# Shaping a nanobody against PqqD

The target is PqqD from Myxococcota, a small peptide chaperone in pyrroloquinoline quinone biosynthesis. The site combines strand residues, an adjoining loop and the faces of nearby helices.

Target sequence, possibly one domain of the protein: MTGHARPKLAKKVRLRFDAREGKWMVLAPERGLFLNGSAKEIVDLCDGTRTEDELVRALAEAHGAPHDVVAKDVAGVLSELRARVLLEPGT

Starting binder, a 117-residue nanobody: QVQLVESGGGLVQPGGSLRLSCAASRSISIFDPTGWYRQAPGKERESVASHVSPRRTNYADSVKGRFTISRDNAKNTVYLQMNSLKPEDTAVYYCTTEAAIPGRISWGQGTQVTVSS

Predicted starting complex, target first:
């Protein structure tokens, strides 16, 4: 099932760099959340064009990291985004 | 929310070695920055060694070639091997990690390293 979903940030969510903290934020109407660097990389790929597995493969190759380790991290970030309703529904 | 507990500090003679351990209360992603900071009395806290990403480690110039950061993901533990210790390495050493979301740095309680004859 997750192999068919193509994660996409919700339309009202924006990314902003917070110069004071030196970190990226995901901004939604009622809150903002800081991201670490790896979360930012994952979020940048959440544009609706990639399945979760495609995200994992792209990041694993980019970092020279084992696929299963990257898969766990991607799943974790996507789970957090979904729990906070930061992805488009059904994606 | 992750708890970090440092251990392995103590009193050591110049030229000696210590290995610091940092046990995390839960699994830490290899993509989450982890590292070691230190603070000597009357000084600002400074970065010593860090895993910035899976393939990048950074060291302060003052410790390059003497200190090595490593990790054992199965044990949720980060290490700092400190060799050729000098009196100027005397400090409280802190373990850190930065969670993915929300991106927030967690700090351990610190472990004292004293290099003195």
């Amino acid at each position: 099932m997750t192999g068919h979903a193509r994660p996409k940030l919700a339309k009202k969510v924006r990314l902003r760099f917070d110069a004071r903290e030196g970190k990226w934020m995901v901004l939604a109407p009622e809150r903002g959340l800081f991201l670490n660097g790896s979360a930012k990389e994952i979020v940048d790929l959440c544009d609706g064009t990639r399945t979760e597995d495609e995200l994992v493969r792209a990041l694993a190759e980019a970092h020279g990291a084992p696929h299963d380790v990257v898969a766990k991290d991607v799943a974790g970030v996507l789970s957090e985004l979904r729990a906070r309703v930061l992805l488009e529904p059904g994606t | 929310q992750v708890q970090l507990v440092e251990s392995g500090g103590g009193l050591v003679q110049p030229g000696g070695s210590l290995r610091l351990s940092c046990a995390a209360s839960r699994s830490i992603s290899i993509f989450d920055p982890t590292g070691w900071y230190r603070q000597a009395p009357g000084k600002e806290r400074e970065s010593v060694a860090s895993h910035v990403s899976p393939r990048r480690t950074n060291y302060a110039d003052s410790v390059k070639g003497r200190f090595t950061i490593s990790r054992d993901n199965a044990k949720n533990t980060v290490y700092l091997q400190m060799n050729s210790l000098k009196p100027e390495d005397t400090a409280v050493y802190y373990c850190t990690t930065e969670a993915a979301i929300p991106g927030r740095i967690s700090w351990g309680q610190g472990t004292q390293v004293t290099v003195s004859s």

Numbering is sequential along each chain and follows no antibody scheme. At the outset, the binder's CDR1 loop lies mainly against the target's helices, while CDR3 runs along the target's Phe34, Leu35 and Asn36.

None of these binders has been made or tested, so every structure and binding effect is a computed prediction. Each design makes replacements in the incumbent, the best binder so far, and is compared with it.

## The helical face and the strand edge

What happens when CDR1's Ile30 goes to Trp?

Prediction: This design is predicted to bind better and becomes the incumbent. Ile30 rests on the target's Val69, whereas Trp also reaches Ala65 and makes a backbone hydrogen bond to Asp73. The broad ring may help by covering more nonpolar surface, although binder Ser29 loses its own bond to Asp73.

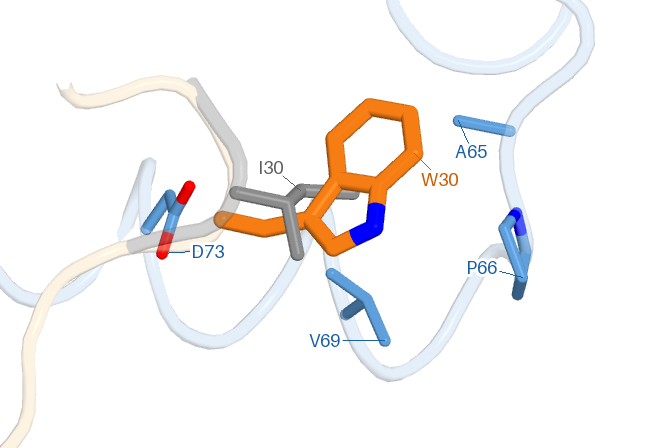
Ile30 to Trp beside target Ala65, Pro66, Val69 and Asp73, with the old side chain gray, the new one orange and the target's residues blue. In every panel, a dashed line is a polar contact in that particular model; the text goes by what most predictions agree on, which may be fewer bonds.

How does Gly103 to Ile, in CDR3, fare?

Prediction: Modelled binding is far worse, so Gly stays. Its backbone hydrogen-bonds to the target's Lys23 and pairs with the backbone of Phe34. With Ile, no reliable bound arrangement emerges, perhaps because so close an approach leaves little room.

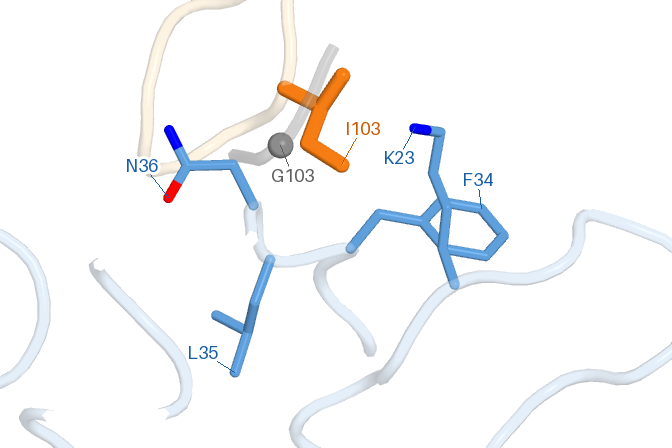
Gly103 to Ile with target Lys23, Phe34, Leu35 and Asn36.

What about Gly103 to Ser?

Prediction: Ser is predicted to bind better and is carried forward. It preserves the backbone pairing with target Phe34, hydrogen-bonds to Lys23 and adds packing against Phe34, Leu35 and Asn36. A small side chain seems to fill space that Gly leaves empty.

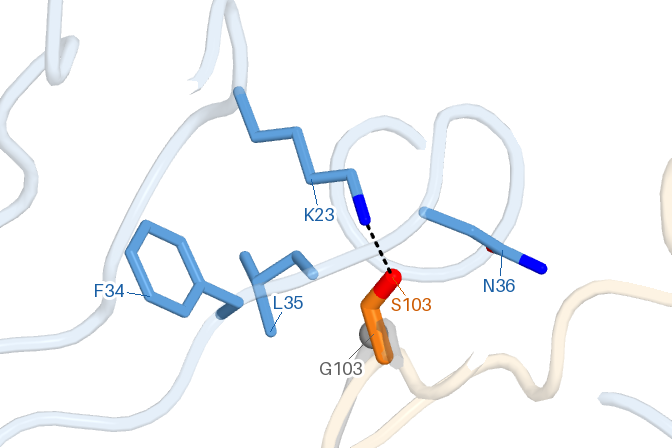
Gly103 to Ser with target Lys23, Phe34, Leu35 and Asn36.

What does Pro33 to Ile do in CDR1?

Prediction: The design is expected to bind worse, and Pro remains. Both residues lean on the target's Asn36. Nearby, binder Asp32 loses its hydrogen bond to Asn36, while binder Phe31 gains backbone bonds to Asn36 and Ser38, and binder Arg55 meets His63. These trades do not clearly explain the decline.

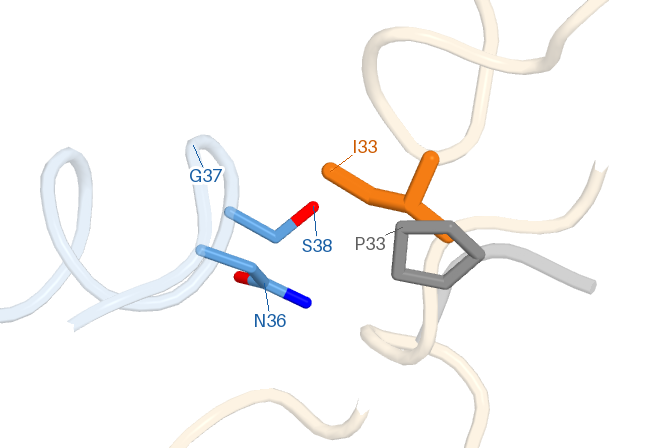
Pro33 to Ile near target Asn36, Gly37 and Ser38.

## Across the three binding loops

What comes of combining Trp30 to Ile, Pro33 to Ile, Val52 to Ile and Ile105 to Thr?

Prediction: Together they are predicted to bind better, and all four enter the incumbent. Ile30 gives up Trp's contacts with target Ala65 and Pro66 but lies against Val69, Val70 and Asp73. Ile33 stays on Asn36. Positions 52 and 105, previously without lasting contacts, now graze target Ser38 and Lys23, respectively. Binder Phe31 shifts from Val70 toward Ile42 and Val74.

No single replacement can take the credit. Ile30 and Ile33 each lost an earlier comparison, so their effects may depend on context or be outweighed by the others.

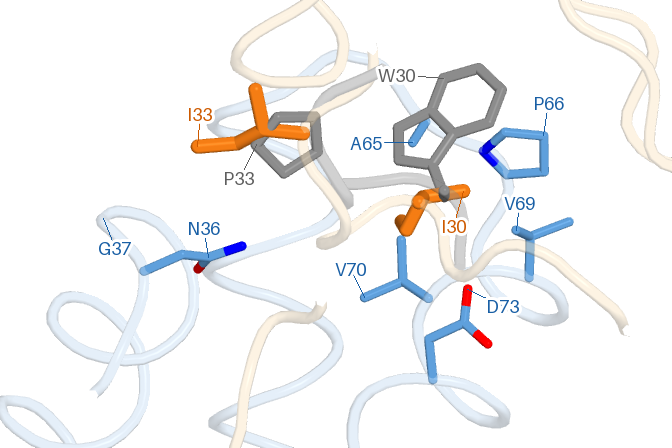
Trp30 to Ile and Pro33 to Ile, with target residues including Asn36, Val69, Val70 and Asp73.

Does Ser103 to Thr change anything?

Prediction: Computed binding is about the same, and the incumbent keeps Ser. Thr retains the pairing with target Phe34 and the packing along Phe34 to Asn36, but touches Lys23 without hydrogen-bonding to it. That bond appears dispensable when a compact side chain occupies the space.

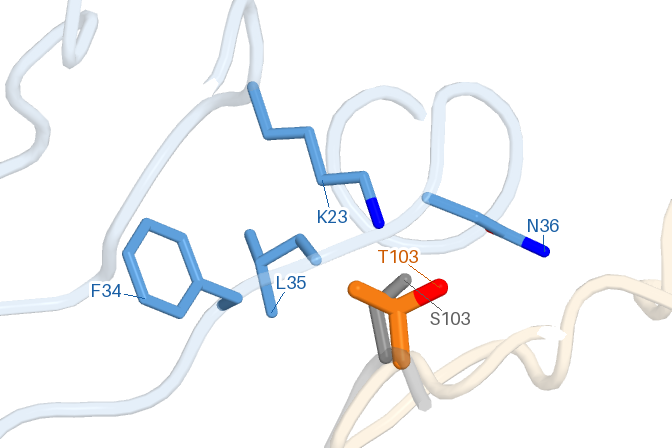
Ser103 to Thr with target Lys23, Phe34, Leu35 and Asn36.

And Ser103 to Gly?

Prediction: Going back to Gly is predicted to bind worse, so Ser stays. The backbone still bonds to target Lys23 and Phe34, but the packing against Phe34, Leu35 and Asn36 disappears. This supports the idea that Ser's advantage lies in its snug fit.

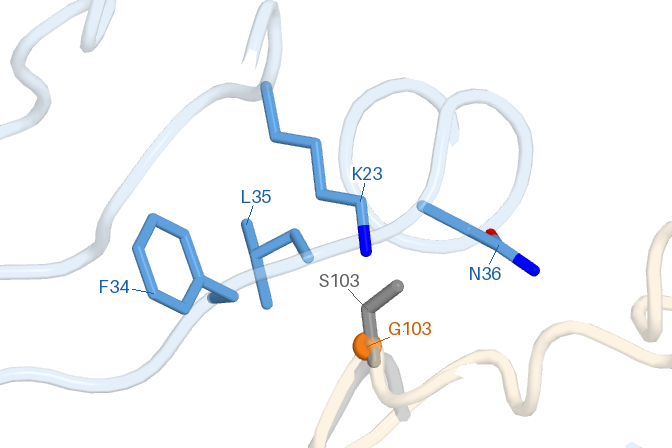
Ser103 to Gly with target Lys23, Phe34, Leu35 and Asn36.

How does CDR1 respond to Ile30 to Val?

Prediction: Expected binding is essentially unchanged, and Ile is retained. The shorter Val loses touch with target Val69 but keeps Val70 and Asp73, including the backbone bond to the latter. Binder Phe31 adds a backbone bond to Ser38. This position seems to accept nonpolar side chains of different sizes.

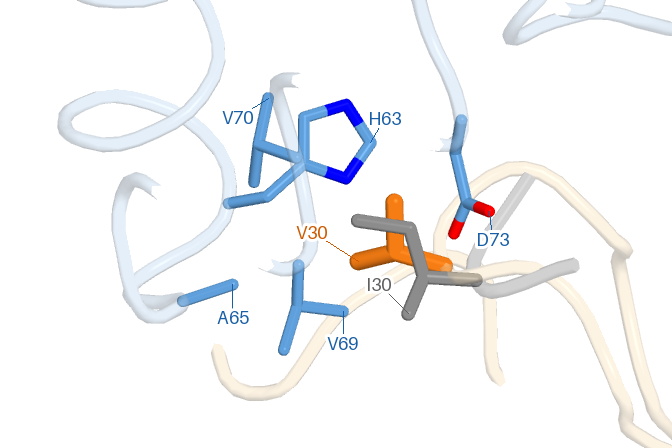
Ile30 to Val near target His63, Ala65, Val69, Val70 and Asp73.

What follows from Pro54 to Asp in CDR2?

Prediction: The design is predicted to bind better and takes over as incumbent. Pro sits against the target's His63, which Asp only brushes, so the contacts do not account for the gain. Releasing proline's backbone constraint might let the loop settle differently.

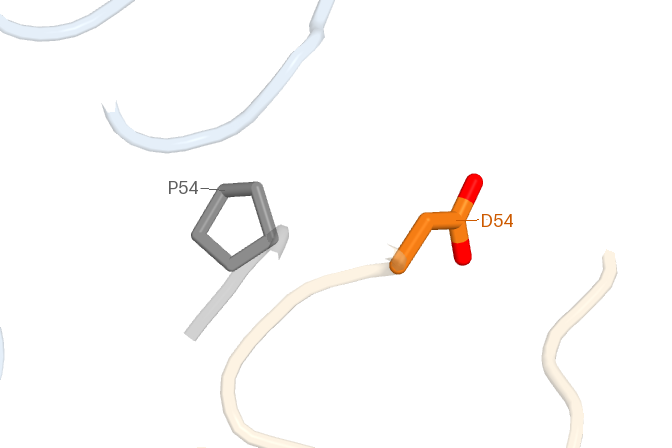
Pro54 to Asp, with the old binder laid onto the new pose and no target residue near enough to draw.

What is the effect of Ala99 to Gln in CDR3?

Prediction: Gln is expected to bind worse, leaving Ala in place. Either residue reaches target Asn36 through a backbone hydrogen bond, and the longer side chain finds no partner on the target. Binder Phe31 gains a backbone bond to Ser38, and the contacts offer no clear cause for the drop.

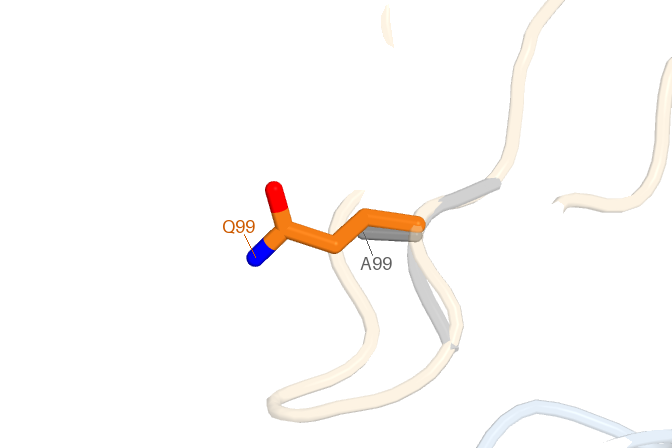
Ala99 to Gln, with no target residue close enough to be shown.

## CDR1 against the helices

How does Phe31 to Asn turn out?

Prediction: It is predicted to bind far worse, and Phe is kept. The ring nestles among target Ser38, Ile42, Leu59, His63, Asp73 and Val74. Asn keeps the backbone bond to Asn36 but packs only against Val77, and binder Ile30 and Ser53 lose contacts too. A small polar amide probably cannot replace an aromatic anchor in this partly hydrophobic pocket.

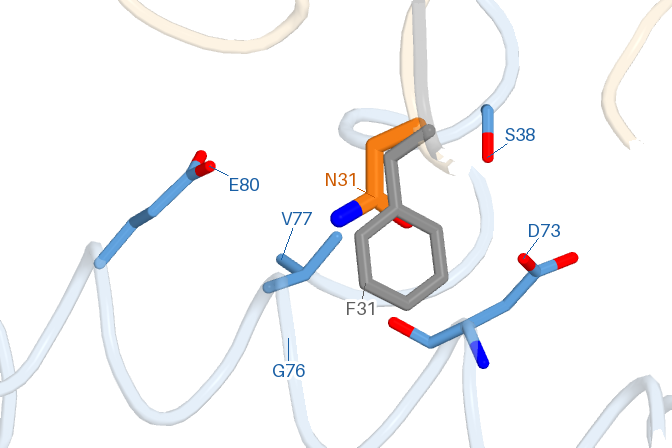
Phe31 to Asn, with the old binder laid onto the new pose, near target Ser38, Asp73, Gly76, Val77 and Glu80.

What about Ser29 to Tyr?

Prediction: Modelled binding is much worse, so Ser remains. Ser hydrogen-bonds to target Asp73, whereas Tyr lies against Lys72 and Asp73 without that bond. Binder Arg55 also leaves target Gly64. This charged patch seems better suited to a short hydrogen-bond donor than to a bulky ring.

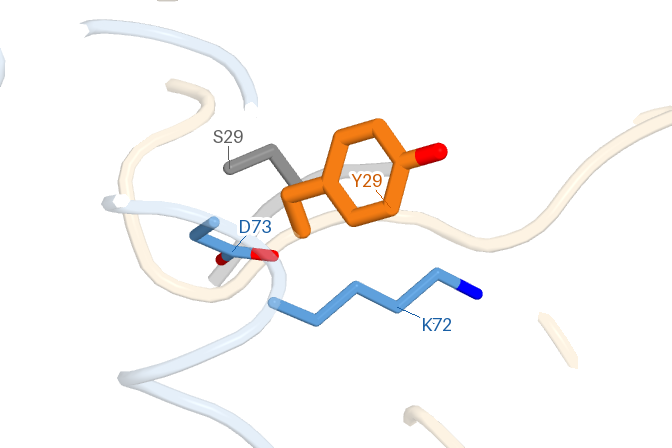
Ser29 to Tyr beside target Lys72 and Asp73.

## CDR3 and its support from CDR2

What happens with Arg56 to Gln, Ala100 to Tyr, Pro102 to Glu and Arg104 to Pro together?

Prediction: The combination is predicted to bind worse, and none of it is adopted. Tyr100 adds packing on target Ala39, Val77 and Glu80, while Glu102 adds salt bridges to Arg31 and Arg84 and backbone pairing with Phe34. However, Gln56 forfeits the salt bridge to Glu41, Pro104 loses a faint contact with Lys23, and binder Ala99 loses its bond to Asn36. New contacts do not guarantee improvement, though no one replacement can be blamed.

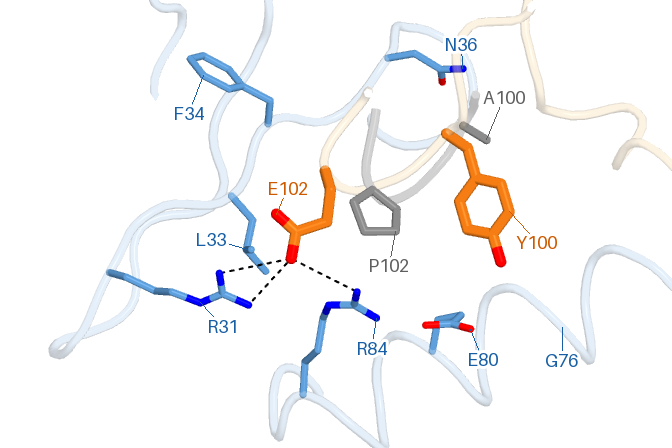
Ala100 to Tyr and Pro102 to Glu, with target residues including Arg31, Phe34, Glu80 and Arg84.

How about Ser53 to Thr, Ala100 to Pro, Ser103 to Arg and Arg104 to Lys?

Prediction: This design is expected to bind far worse, and the incumbent stands. The nanobody docks differently. Position 53 leaves target His63 and skims Gly76 and Glu80, Pro100 lands on Asp73, Arg103 grazes Val69, and Lys104 has no consistent partner. Backbone pairing with target Asn36 and Phe34 is lost at positions 100 and 103. Proline's missing amide hydrogen and arginine's bulk are plausible causes, but neither is isolated.

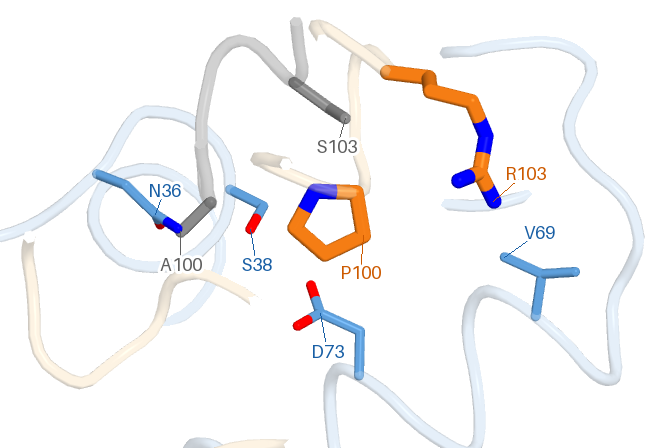
Ser103 to Arg and Ala100 to Pro, with the old binder laid onto the new pose, near target Asn36, Ser38, Val69 and Asp73.

What does Thr105 to Asp do?

Prediction: Asp is predicted to bind much worse, so Thr stays. Thr only lightly touches target Lys23, and Asp makes no lasting contact despite carrying the opposite charge to lysine. Elsewhere, binder Arg55 loses its bond to the backbone of target Glu61. These modest changes leave the size of the penalty unexplained.

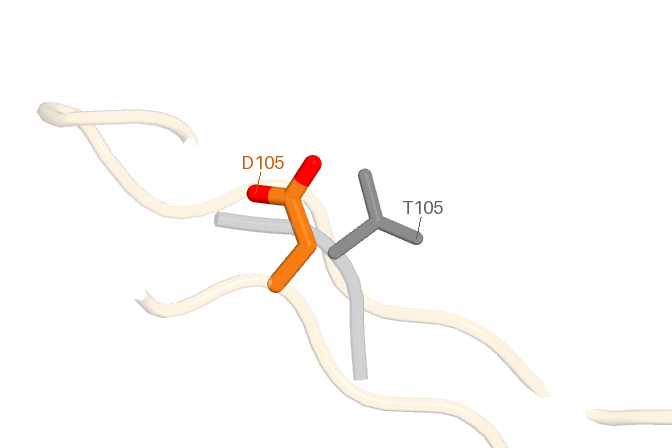
Thr105 to Asp, with the old binder laid onto the new pose and no target residue within drawing range.

How does Ala100 to Val fare on its own?

Prediction: Computed binding is far worse, and Ala is retained. Val keeps the backbone pairing with target Asn36 and adds contacts with Ala39 and Val77, but binder Ile101 loses Val77 and Glu80. Val's branch may displace its neighbor. Size alone seems an unlikely cause, since Ile101 keeps those contacts in the design carrying Tyr100.

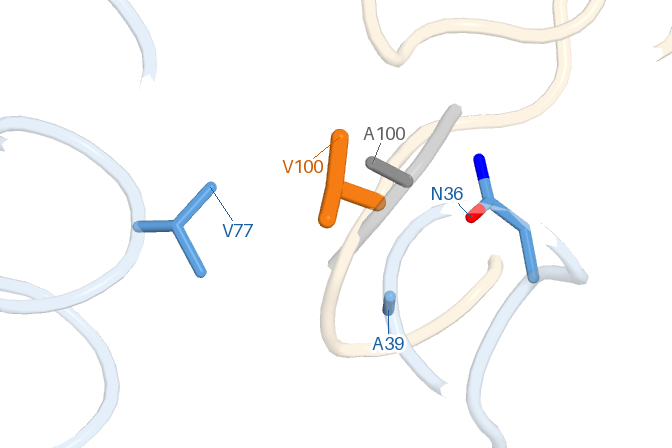
Ala100 to Val near target Asn36, Ala39 and Val77.

What is the result of Ser103 to Lys?

Prediction: The design is predicted to bind far worse, so Ser stays. Its close fit against target Lys23 and Phe34 to Asn36 gives way to a complex that cannot be modelled with confidence. As with Ile, crowding is a likely reason, perhaps compounded here by a positive charge beside Lys23.

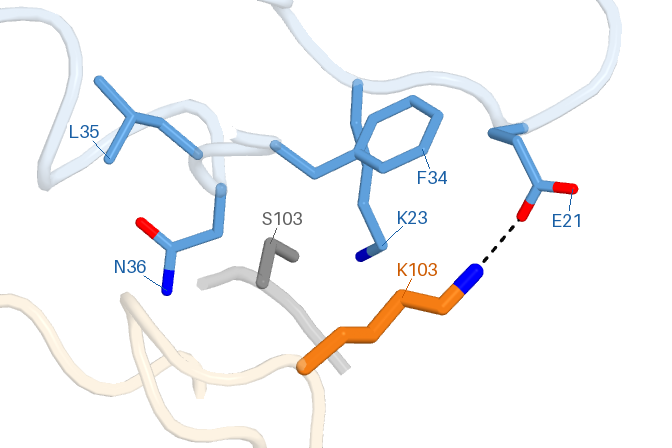
Ser103 to Lys with target Glu21, Lys23, Phe34, Leu35 and Asn36.

What happens when Ile101 goes to Tyr?

Prediction: Expected binding is much worse, and the incumbent keeps Ile. It fits among target Leu33, Leu35, Val77, Glu80 and Leu81, while Tyr yields no dependable placement of the binder. This mostly aliphatic pocket may not accommodate a long, rigid ring tipped with a hydroxyl.

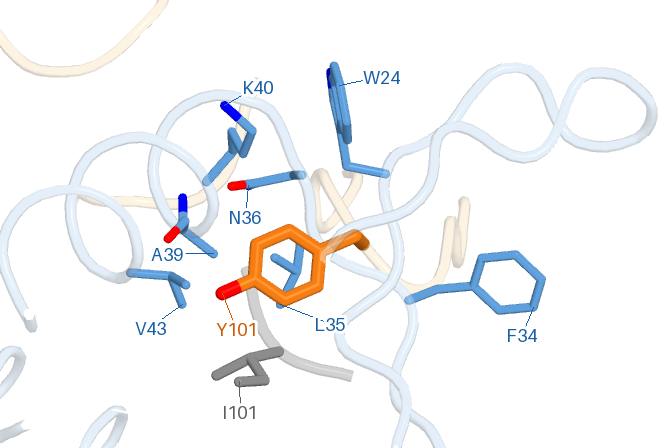
Ile101 to Tyr, laid onto the earlier design's pose, near target residues including Phe34, Leu35, Ala39 and Val43.

## The whole interface

The best design carries Pro33 to Ile, Val52 to Ile, Pro54 to Asp, Gly103 to Ser and Ile105 to Thr, with position 30 back at Ile. It is predicted to bind far better than the starting nanobody, and its interface is modelled with confidence.

Its sequence: QVQLVESGGGLVQPGGSLRLSCAASRSISIFDITGWYRQAPGKERESVASHISDRRTNYADSVKGRFTISRDNAKNTVYLQMNSLKPEDTAVYYCTTEAAIPSRTSWGQGTQVTVSS

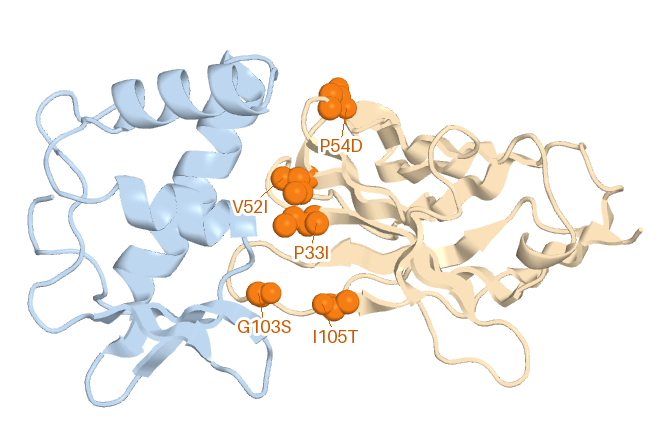
The final complex, with the target pale blue, the binder pale orange and the side chains that differ from the start as orange spheres.

The predictions favor two hydrophobic anchors on the binder: aromatic Phe31 among the target's helices and aliphatic Ile101 against target Leu33, Leu35, Val77 and Leu81. They also favor CDR3 backbone pairing with target Asn36 and Phe34, with Ala at binder positions 99 and 100 and a compact Ser or Thr at 103.

Around this core, the favored binder has Ser29 hydrogen-bonded to target Asp73, a nonpolar residue at 30, Asp at 54 and Thr at 105, although contacts explain little about those last two. Its Arg55 and Arg56 form salt bridges with target Glu61 and Glu41, whose separate contributions are untested.

The modelled results argue against large side chains at binder position 103, Tyr at 29 or 101, a small polar residue at 31, Gln at 99, Val at 100 and Asp at 105. Above all, they favor keeping both anchors seated and CDR3 close against the target's backbone.